A tyrosine on one strand of the target, an archaeal DUF4258 domain-containing protein, lies in a site where nonpolar side chains mix with glutamates. The starting nanobody meets this site with all three CDR loops and hydrogen-bonds to the tyrosine through its CDR3 backbone. All structures and binding changes here are computed, not measured at the bench.

Target sequence: MGIYSTKPIQRVSPQEFQDLIKGKNVVISPHAIWHLSNQQRKVFNVEELISMVKRETPRKVYLQENERYAAYYRKSDGYRKLIIEIKDNKTIVVTFVDMSEIPKLNL

Starting nanobody: QVQLVESGGGLAQAGGSLRLSCAASGRTSSVIGMAWFRQPPGKEREFVAAGRVVTGRTYYADSVKGRFTISRDNAKNTVYLQMNSLKPEDTAVYYCAAGLAPTIRRESDANYWGQGTQVTVSS

The two are predicted to dock like this:
Amino acid sequence: MGIYSTKPIQRVSPQEFQDLIKGKNVVISPHAIWHLSNQQRKVFNVEELISMVKRETPRKVYLQENERYAAYYRKSDGYRKLIIEIKDNKTIVVTFVDMSEIPKLNL
Amino acid sequence: QVQLVESGGGLAQAGGSLRLSCAASGRTSSVIGMAWFRQPPGKEREFVAAGRVVTGRTYYADSVKGRFTISRDNAKNTVYLQMNSLKPEDTAVYYCAAGLAPTIRRESDANYWGQGTQVTVSS
């Protein structure tokens, strides 16, 4: 098993994931913002991202080999995949990417 | 929800051994980290040991390192604490903790707690 592998290895119940994190502090890693284009930065809203994590139930959640979570949230036009680390009593959004579909996985 | 049930507590002599078990049941897909804490008489609950389901990595409080061993049976969603070379200072209620955090080292890292099992070590 490799260090820092992003391979999804286990399904996690989206409702239980949400129930267990919604009362926790949510932090957006500077890394999550670092690679946004200038145009993306102009429309990016950190509070909307935090609200998504706190209030919305993701459609799919997977545990990755690196022990981070891949959580897919519905958007009006596709999905937002968040990579989430849970440590030190925080829910940390490590990065995110928008996509049209959730990958089909045999888990 | 997840239920955690500890067993294996009791009375031991100094220098003796005990083995605690904690079985997780219910919606265990949210049980990623598992750990042991203890509350000595008249003191705050303190971290003892933690293990992870994916990496198998383990962590111990300095006071138990080398004497206690945490292990996990993945098929049974059960974590164990083998306690060797017991001391009167190990007397405490031992609690199982679990949750989404892969490393549970503080009470606030845990989503679920067991009811606790008493361990008493006589001199």

Numbering runs sequentially along each chain and follows no antibody scheme. Each mutant is built on the best design so far, the baseline, and compared with it.

## Valine at 32

Valine in place of Ile32 in CDR1 gives a large predicted gain and becomes the baseline. Both side chains rest on the target's Leu63, but CDR3 settles differently: its Leu100 leaves target Leu20 for Val12 and Glu16, and its Ala101 takes over Leu20. Trimming one carbon may let the loops seat better.

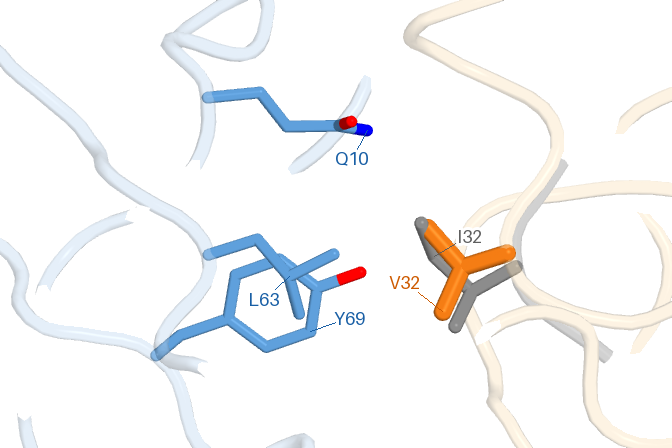
Valine in place of Ile32 near target Gln10, Leu63 and Tyr69, with the old side chain gray, the new one orange and target residues blue. Only one of the repeated predictions is pictured each time, with dashes for its possible hydrogen bonds; the text goes by what most predictions agree on, which may be fewer bonds.

## Serine at 100

With serine in place of Leu100 in CDR3, predicted affinity falls sharply. The backbone hydrogen bond to target Tyr69 survives, but packing against Val12, Glu16 and Phe17 disappears and the nanobody shifts. A small polar side chain is probably poor cover for this largely nonpolar patch.

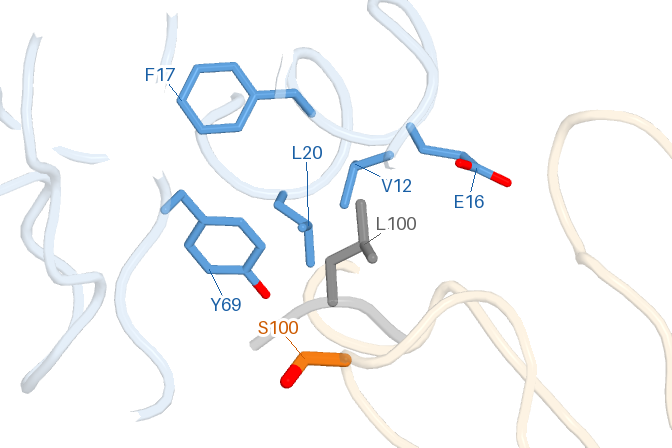
Serine in place of Leu100, with target Val12, Glu16, Phe17 and Tyr69.

## Lysine at 54

Lysine in place of Val54 in CDR2 underperforms badly in silico. The valine lies against the target's Ile9 and Glu67, whereas the mutant cannot be placed reliably, so its contacts offer no explanation. A nearby glutamate is apparently not enough to make a positive charge welcome.

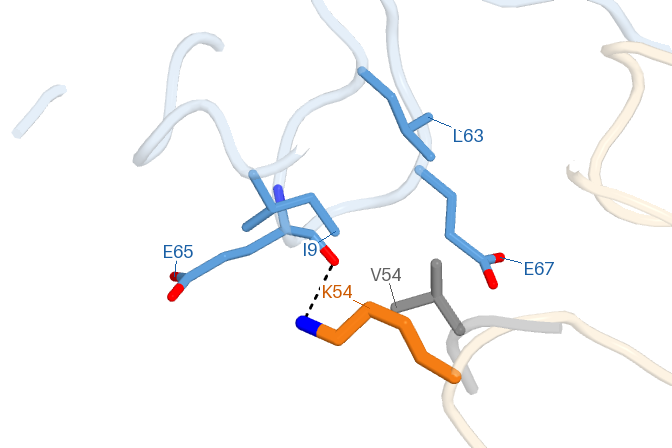
Lysine in place of Val54, with target Ile9, Glu65 and Glu67.

## Asparagine at 54, lysine at 57

Asparagine in place of Val54, together with lysine in place of Arg57, brings a large predicted loss. The first change puts a polar group where valine touched target Ile9 and Glu67, and the second alters a CDR2 residue with no regular partner. The modelled pose is uncertain, and the blame cannot be divided.

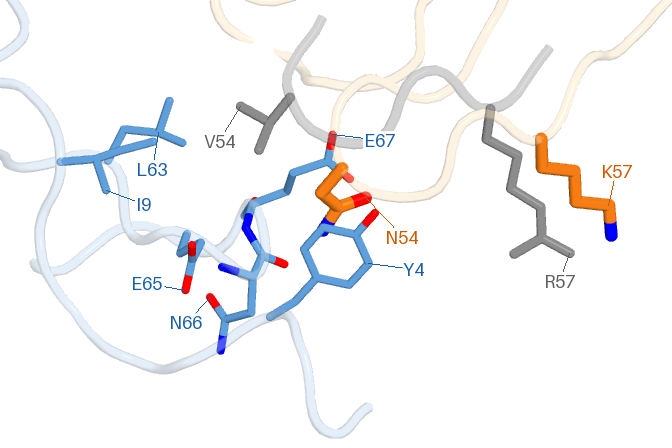
Asparagine in place of Val54 and lysine in place of Arg57, overlaid on the baseline pose near target Ile9, Glu65 and Glu67.

## Valine at 100

Valine in place of Leu100 is predicted to stabilize the complex, and it is carried forward. It keeps the backbone bond to target Tyr69 and the packing on Val12 and Glu16, while trading Phe17 for Leu20. Elsewhere, the nanobody's Val31 gains a backbone bond to target Gln10, and its Arg27 loses a salt bridge to target Glu16. Set beside the serine result, this suggests that the patch favors a compact but still hydrophobic side chain.

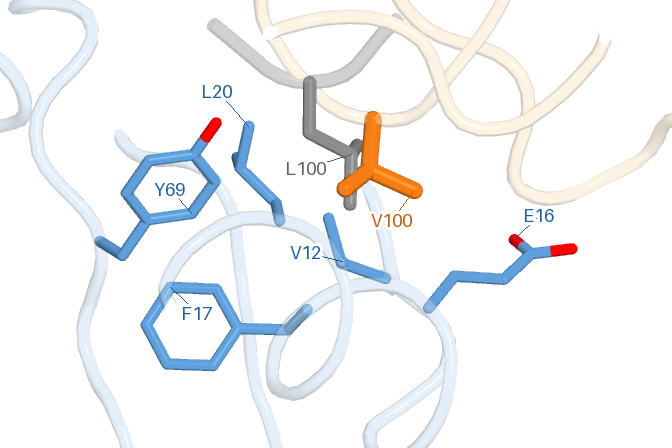
Valine in place of Leu100, with target Val12, Glu16, Phe17 and Leu20.

## Isoleucine at 54

Isoleucine in place of Val54 leaves predicted affinity about level, so valine stays. In this baseline the valine touches the target's Tyr4, Glu65 and Glu67, with a backbone bond to the last. Isoleucine keeps all of that and also reaches Ile9, to no evident benefit.

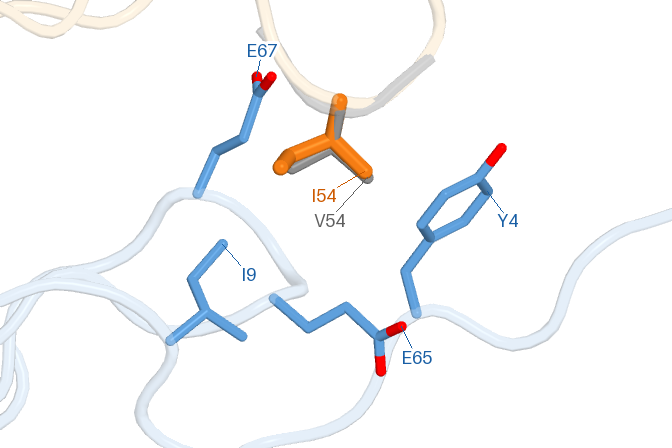
Isoleucine in place of Val54, with target Tyr4, Ile9, Glu65 and Glu67.

## Aspartate at 53, alanine at 100

Aspartate in place of Val53 plus alanine in place of Val100 is predicted to destabilize the complex severely. Where Val53 in CDR2 made a backbone bond to target Glu67, aspartate brings a like charge close, and the nanobody's Arg52 loses its salt bridge to that glutamate. Alanine keeps target Glu16 and Tyr69 but no longer reaches Val12 or Leu20. Repulsion and lost packing could both contribute.

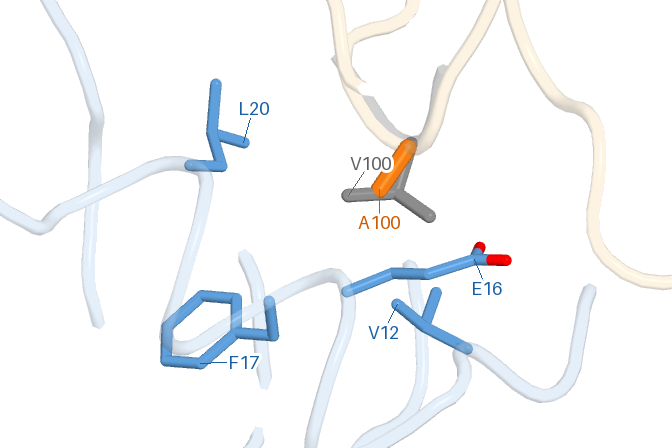
Alanine in place of Val100, with target Val12, Glu16, Phe17 and Leu20.

## Alanine at 33, isoleucine at 54

Alanine in place of Gly33, combined with isoleucine in place of Val54, outperforms the baseline in silico, and both changes are kept. Position 33 in CDR1 has no lasting target contact before or after. Position 54 leaves target Tyr4, Glu65 and Glu67 for Gln10, while the nanobody's Arg57 gains a salt bridge to target Glu67 and its Pro102 meets target Tyr69. Since isoleucine alone is neutral, the alanine appears to matter, by itself or in partnership, perhaps by adjusting how the loops sit.

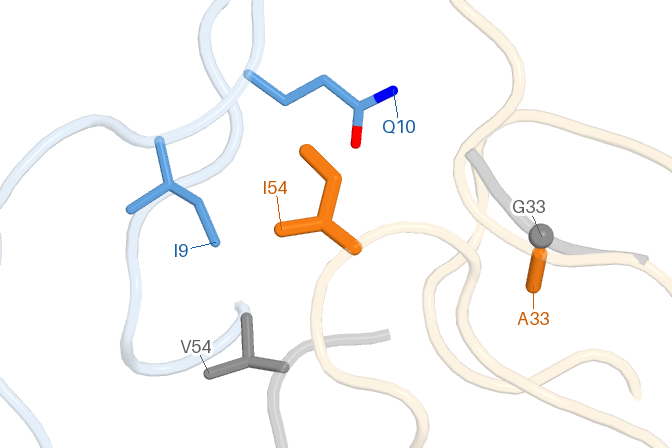
Alanine in place of Gly33 and isoleucine in place of Val54, with the old nanobody overlaid on the new pose near target Ile9 and Gln10.

## Lysine at 27

Lysine in place of Arg27 makes no appreciable predicted difference and is not kept. This CDR1 arginine has already let go of target Glu16, and lysine finds no consistent partner either, so there is probably little to disturb.

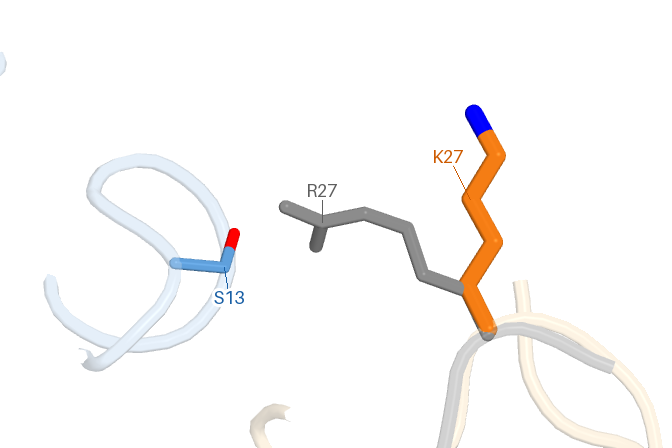
Lysine in place of Arg27, with target Ser13.

## Isoleucine at 112

Putting isoleucine in place of Tyr112 in CDR3 causes a large predicted loss. The tyrosine both lies against target Glu16 and hydrogen-bonds to it, while isoleucine, shorter and without a hydroxyl, only grazes it. The nanobody's Ser30 and Ser108 also lose their bonds to target Glu16 and Lys24 respectively, suggesting that the tyrosine steadies a wider polar network.

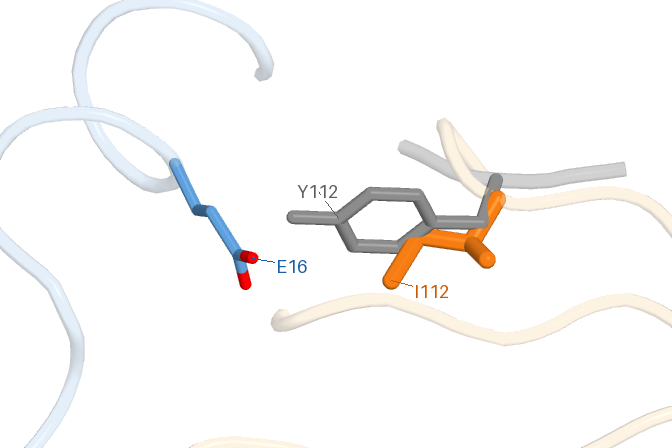
Isoleucine in place of Tyr112, with target Glu16.

## Tyrosine at 30

With tyrosine in place of Ser30 in CDR1, predicted affinity falls. Serine hydrogen-bonds to the target's Glu16 and to the backbone of its Ser13. The ring gives up both bonds to lean on target Arg11, which seems a poor exchange.

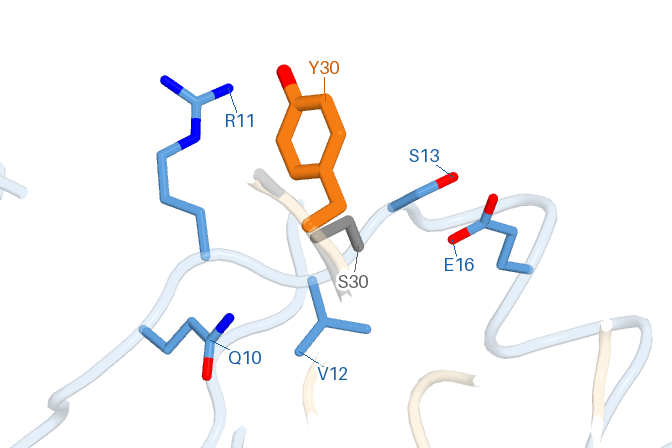
Tyrosine in place of Ser30, with target Arg11, Ser13 and Glu16.

## Tryptophan at 32, phenylalanine at 57

The mutant with tryptophan in place of Val32 and phenylalanine in place of Arg57 underperforms heavily in silico. In the baseline, the valine touches target Leu63, and the arginine touches target Met1 and pairs with Glu67. The mutant has no dependable pose, so crowding at 32 and lost charge at 57 are both only conjectures.

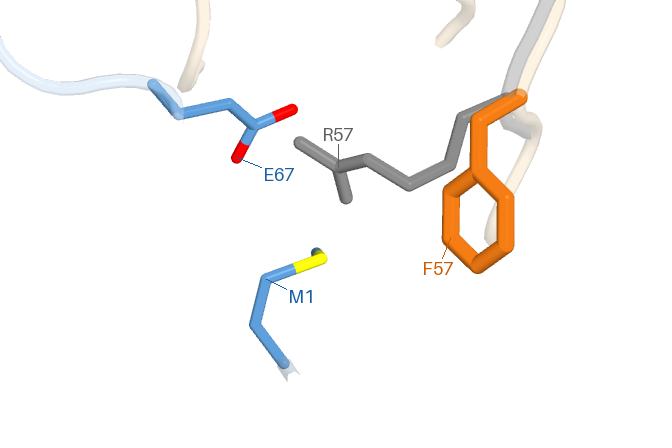
Phenylalanine in place of Arg57, overlaid on the baseline pose near target Met1 and Glu67.

## Phenylalanine at 29

Phenylalanine in place of Ser29 is roughly neutral in silico, and serine remains. The bond to target Gln10 comes from the CDR1 backbone and survives the change. The ring adds contact with target Arg11 and Ser13, but this polar surface may offer little reward for it.

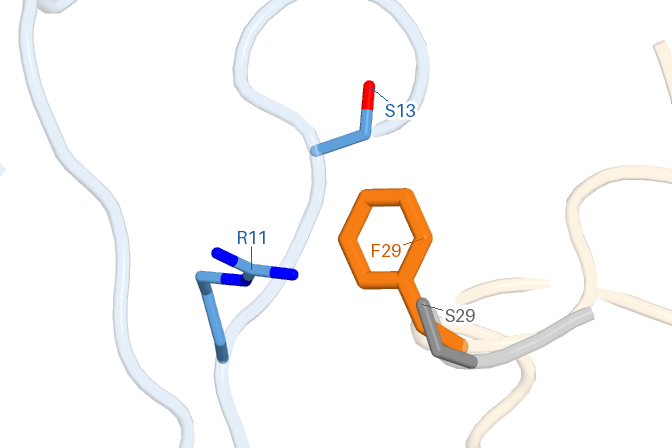
Phenylalanine in place of Ser29, with target Arg11 and Ser13.

## Glycine at 109

Glycine in place of Asp109 in CDR3 is predicted to destabilize the complex greatly. The salt bridge to target Lys24 gives way to a glancing contact with Leu20, and the nanobody's Ser108 loses its own bond to that lysine. The missing charge is a likely cause, and a more flexible loop may add to it.

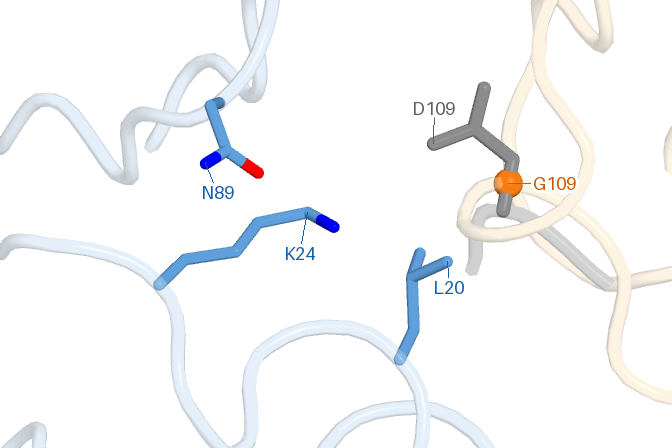
Glycine in place of Asp109, with target Leu20, Lys24 and Asn89.

## Serine at 103

With serine in place of Thr103, predicted affinity holds steady and the baseline stands. This CDR3 threonine only brushes target Glu67, and serine makes no persistent contact, so the methyl group seems dispensable.

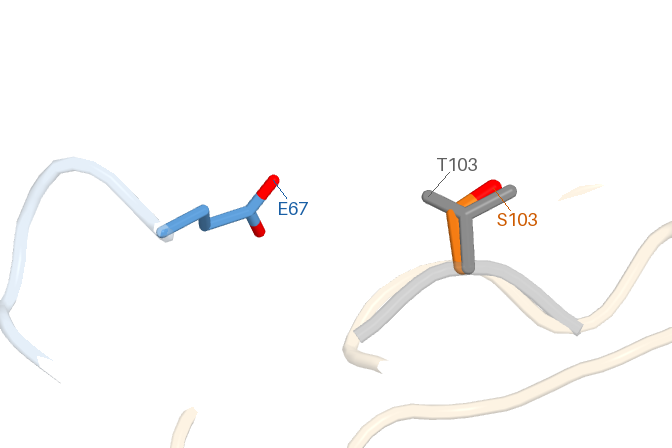
Serine in place of Thr103, with target Glu67.

## Lysine at 30, tyrosine at 109

Lysine in place of Ser30, along with tyrosine in place of Asp109, produces a steep predicted loss. The changes remove the serine that bonds to target Ser13 and Glu16 and the charge that pairs with target Lys24. Both positions are sensitive in earlier mutants, but with two changes and no trustworthy pose, neither can be singled out.

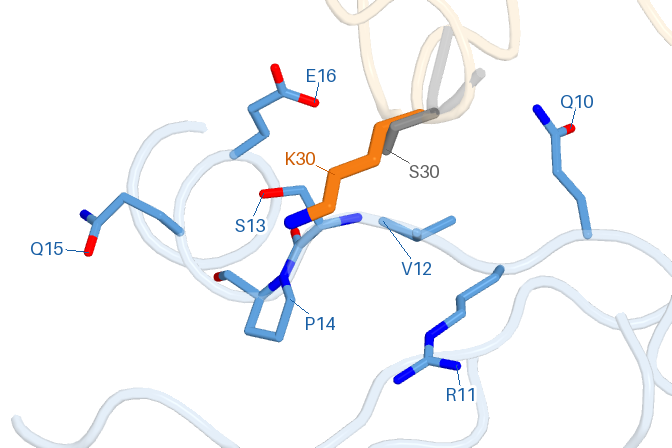
Lysine in place of Ser30, overlaid on the baseline pose near target Arg11, Ser13 and Glu16.

## The resulting design

The best design is the mutant that adds Ala33 and Ile54 to the earlier Val32 and Val100. It far outperforms the starting nanobody in silico, and its interface is modelled with confidence.

Its sequence: QVQLVESGGGLAQAGGSLRLSCAASGRTSSVVAMAWFRQPPGKEREFVAAGRVITGRTYYADSVKGRFTISRDNAKNTVYLQMNSLKPEDTAVYYCAAGVAPTIRRESDANYWGQGTQVTVSS

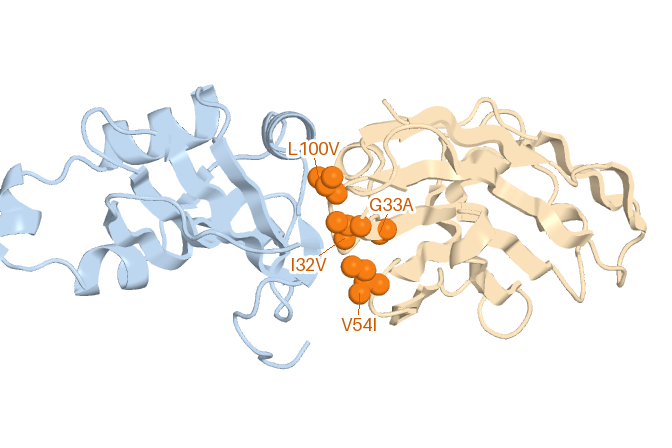
The whole final complex, with the target pale blue, the nanobody pale orange and the side chains that differ from the start as orange spheres.

## What this target wants

The predictions favor compact hydrophobic side chains at the nonpolar contacts. Valine is the best residue tried at nanobody position 32, against target Leu63, and at 100, against target Val12, Glu16 and Leu20. Nanobody position 54 accepts valine or isoleucine, with isoleucine doing best alongside alanine at 33.

Around this packing, the predictions favor keeping partners for three target charges. Glu16 takes hydrogen bonds from the nanobody's Ser30 and Tyr112, Lys24 is held by the nanobody's Ser108 and Asp109, and Glu67 pairs with the nanobody's Arg52 and Arg57. Backbone bonds from CDR1 to target Gln10 and from CDR3 to target Tyr69 round out the interface.

On the nanobody, the predictions argue against serine at 100, lysine at 54, a bulky ring at 30, and removing the polar groups at 109 or 112. An acid at 53 and tryptophan at 32 are also suspect, though each appears only in a double mutant. Positions 27, 29 and 103 tolerate the changes tried, with no predicted gain.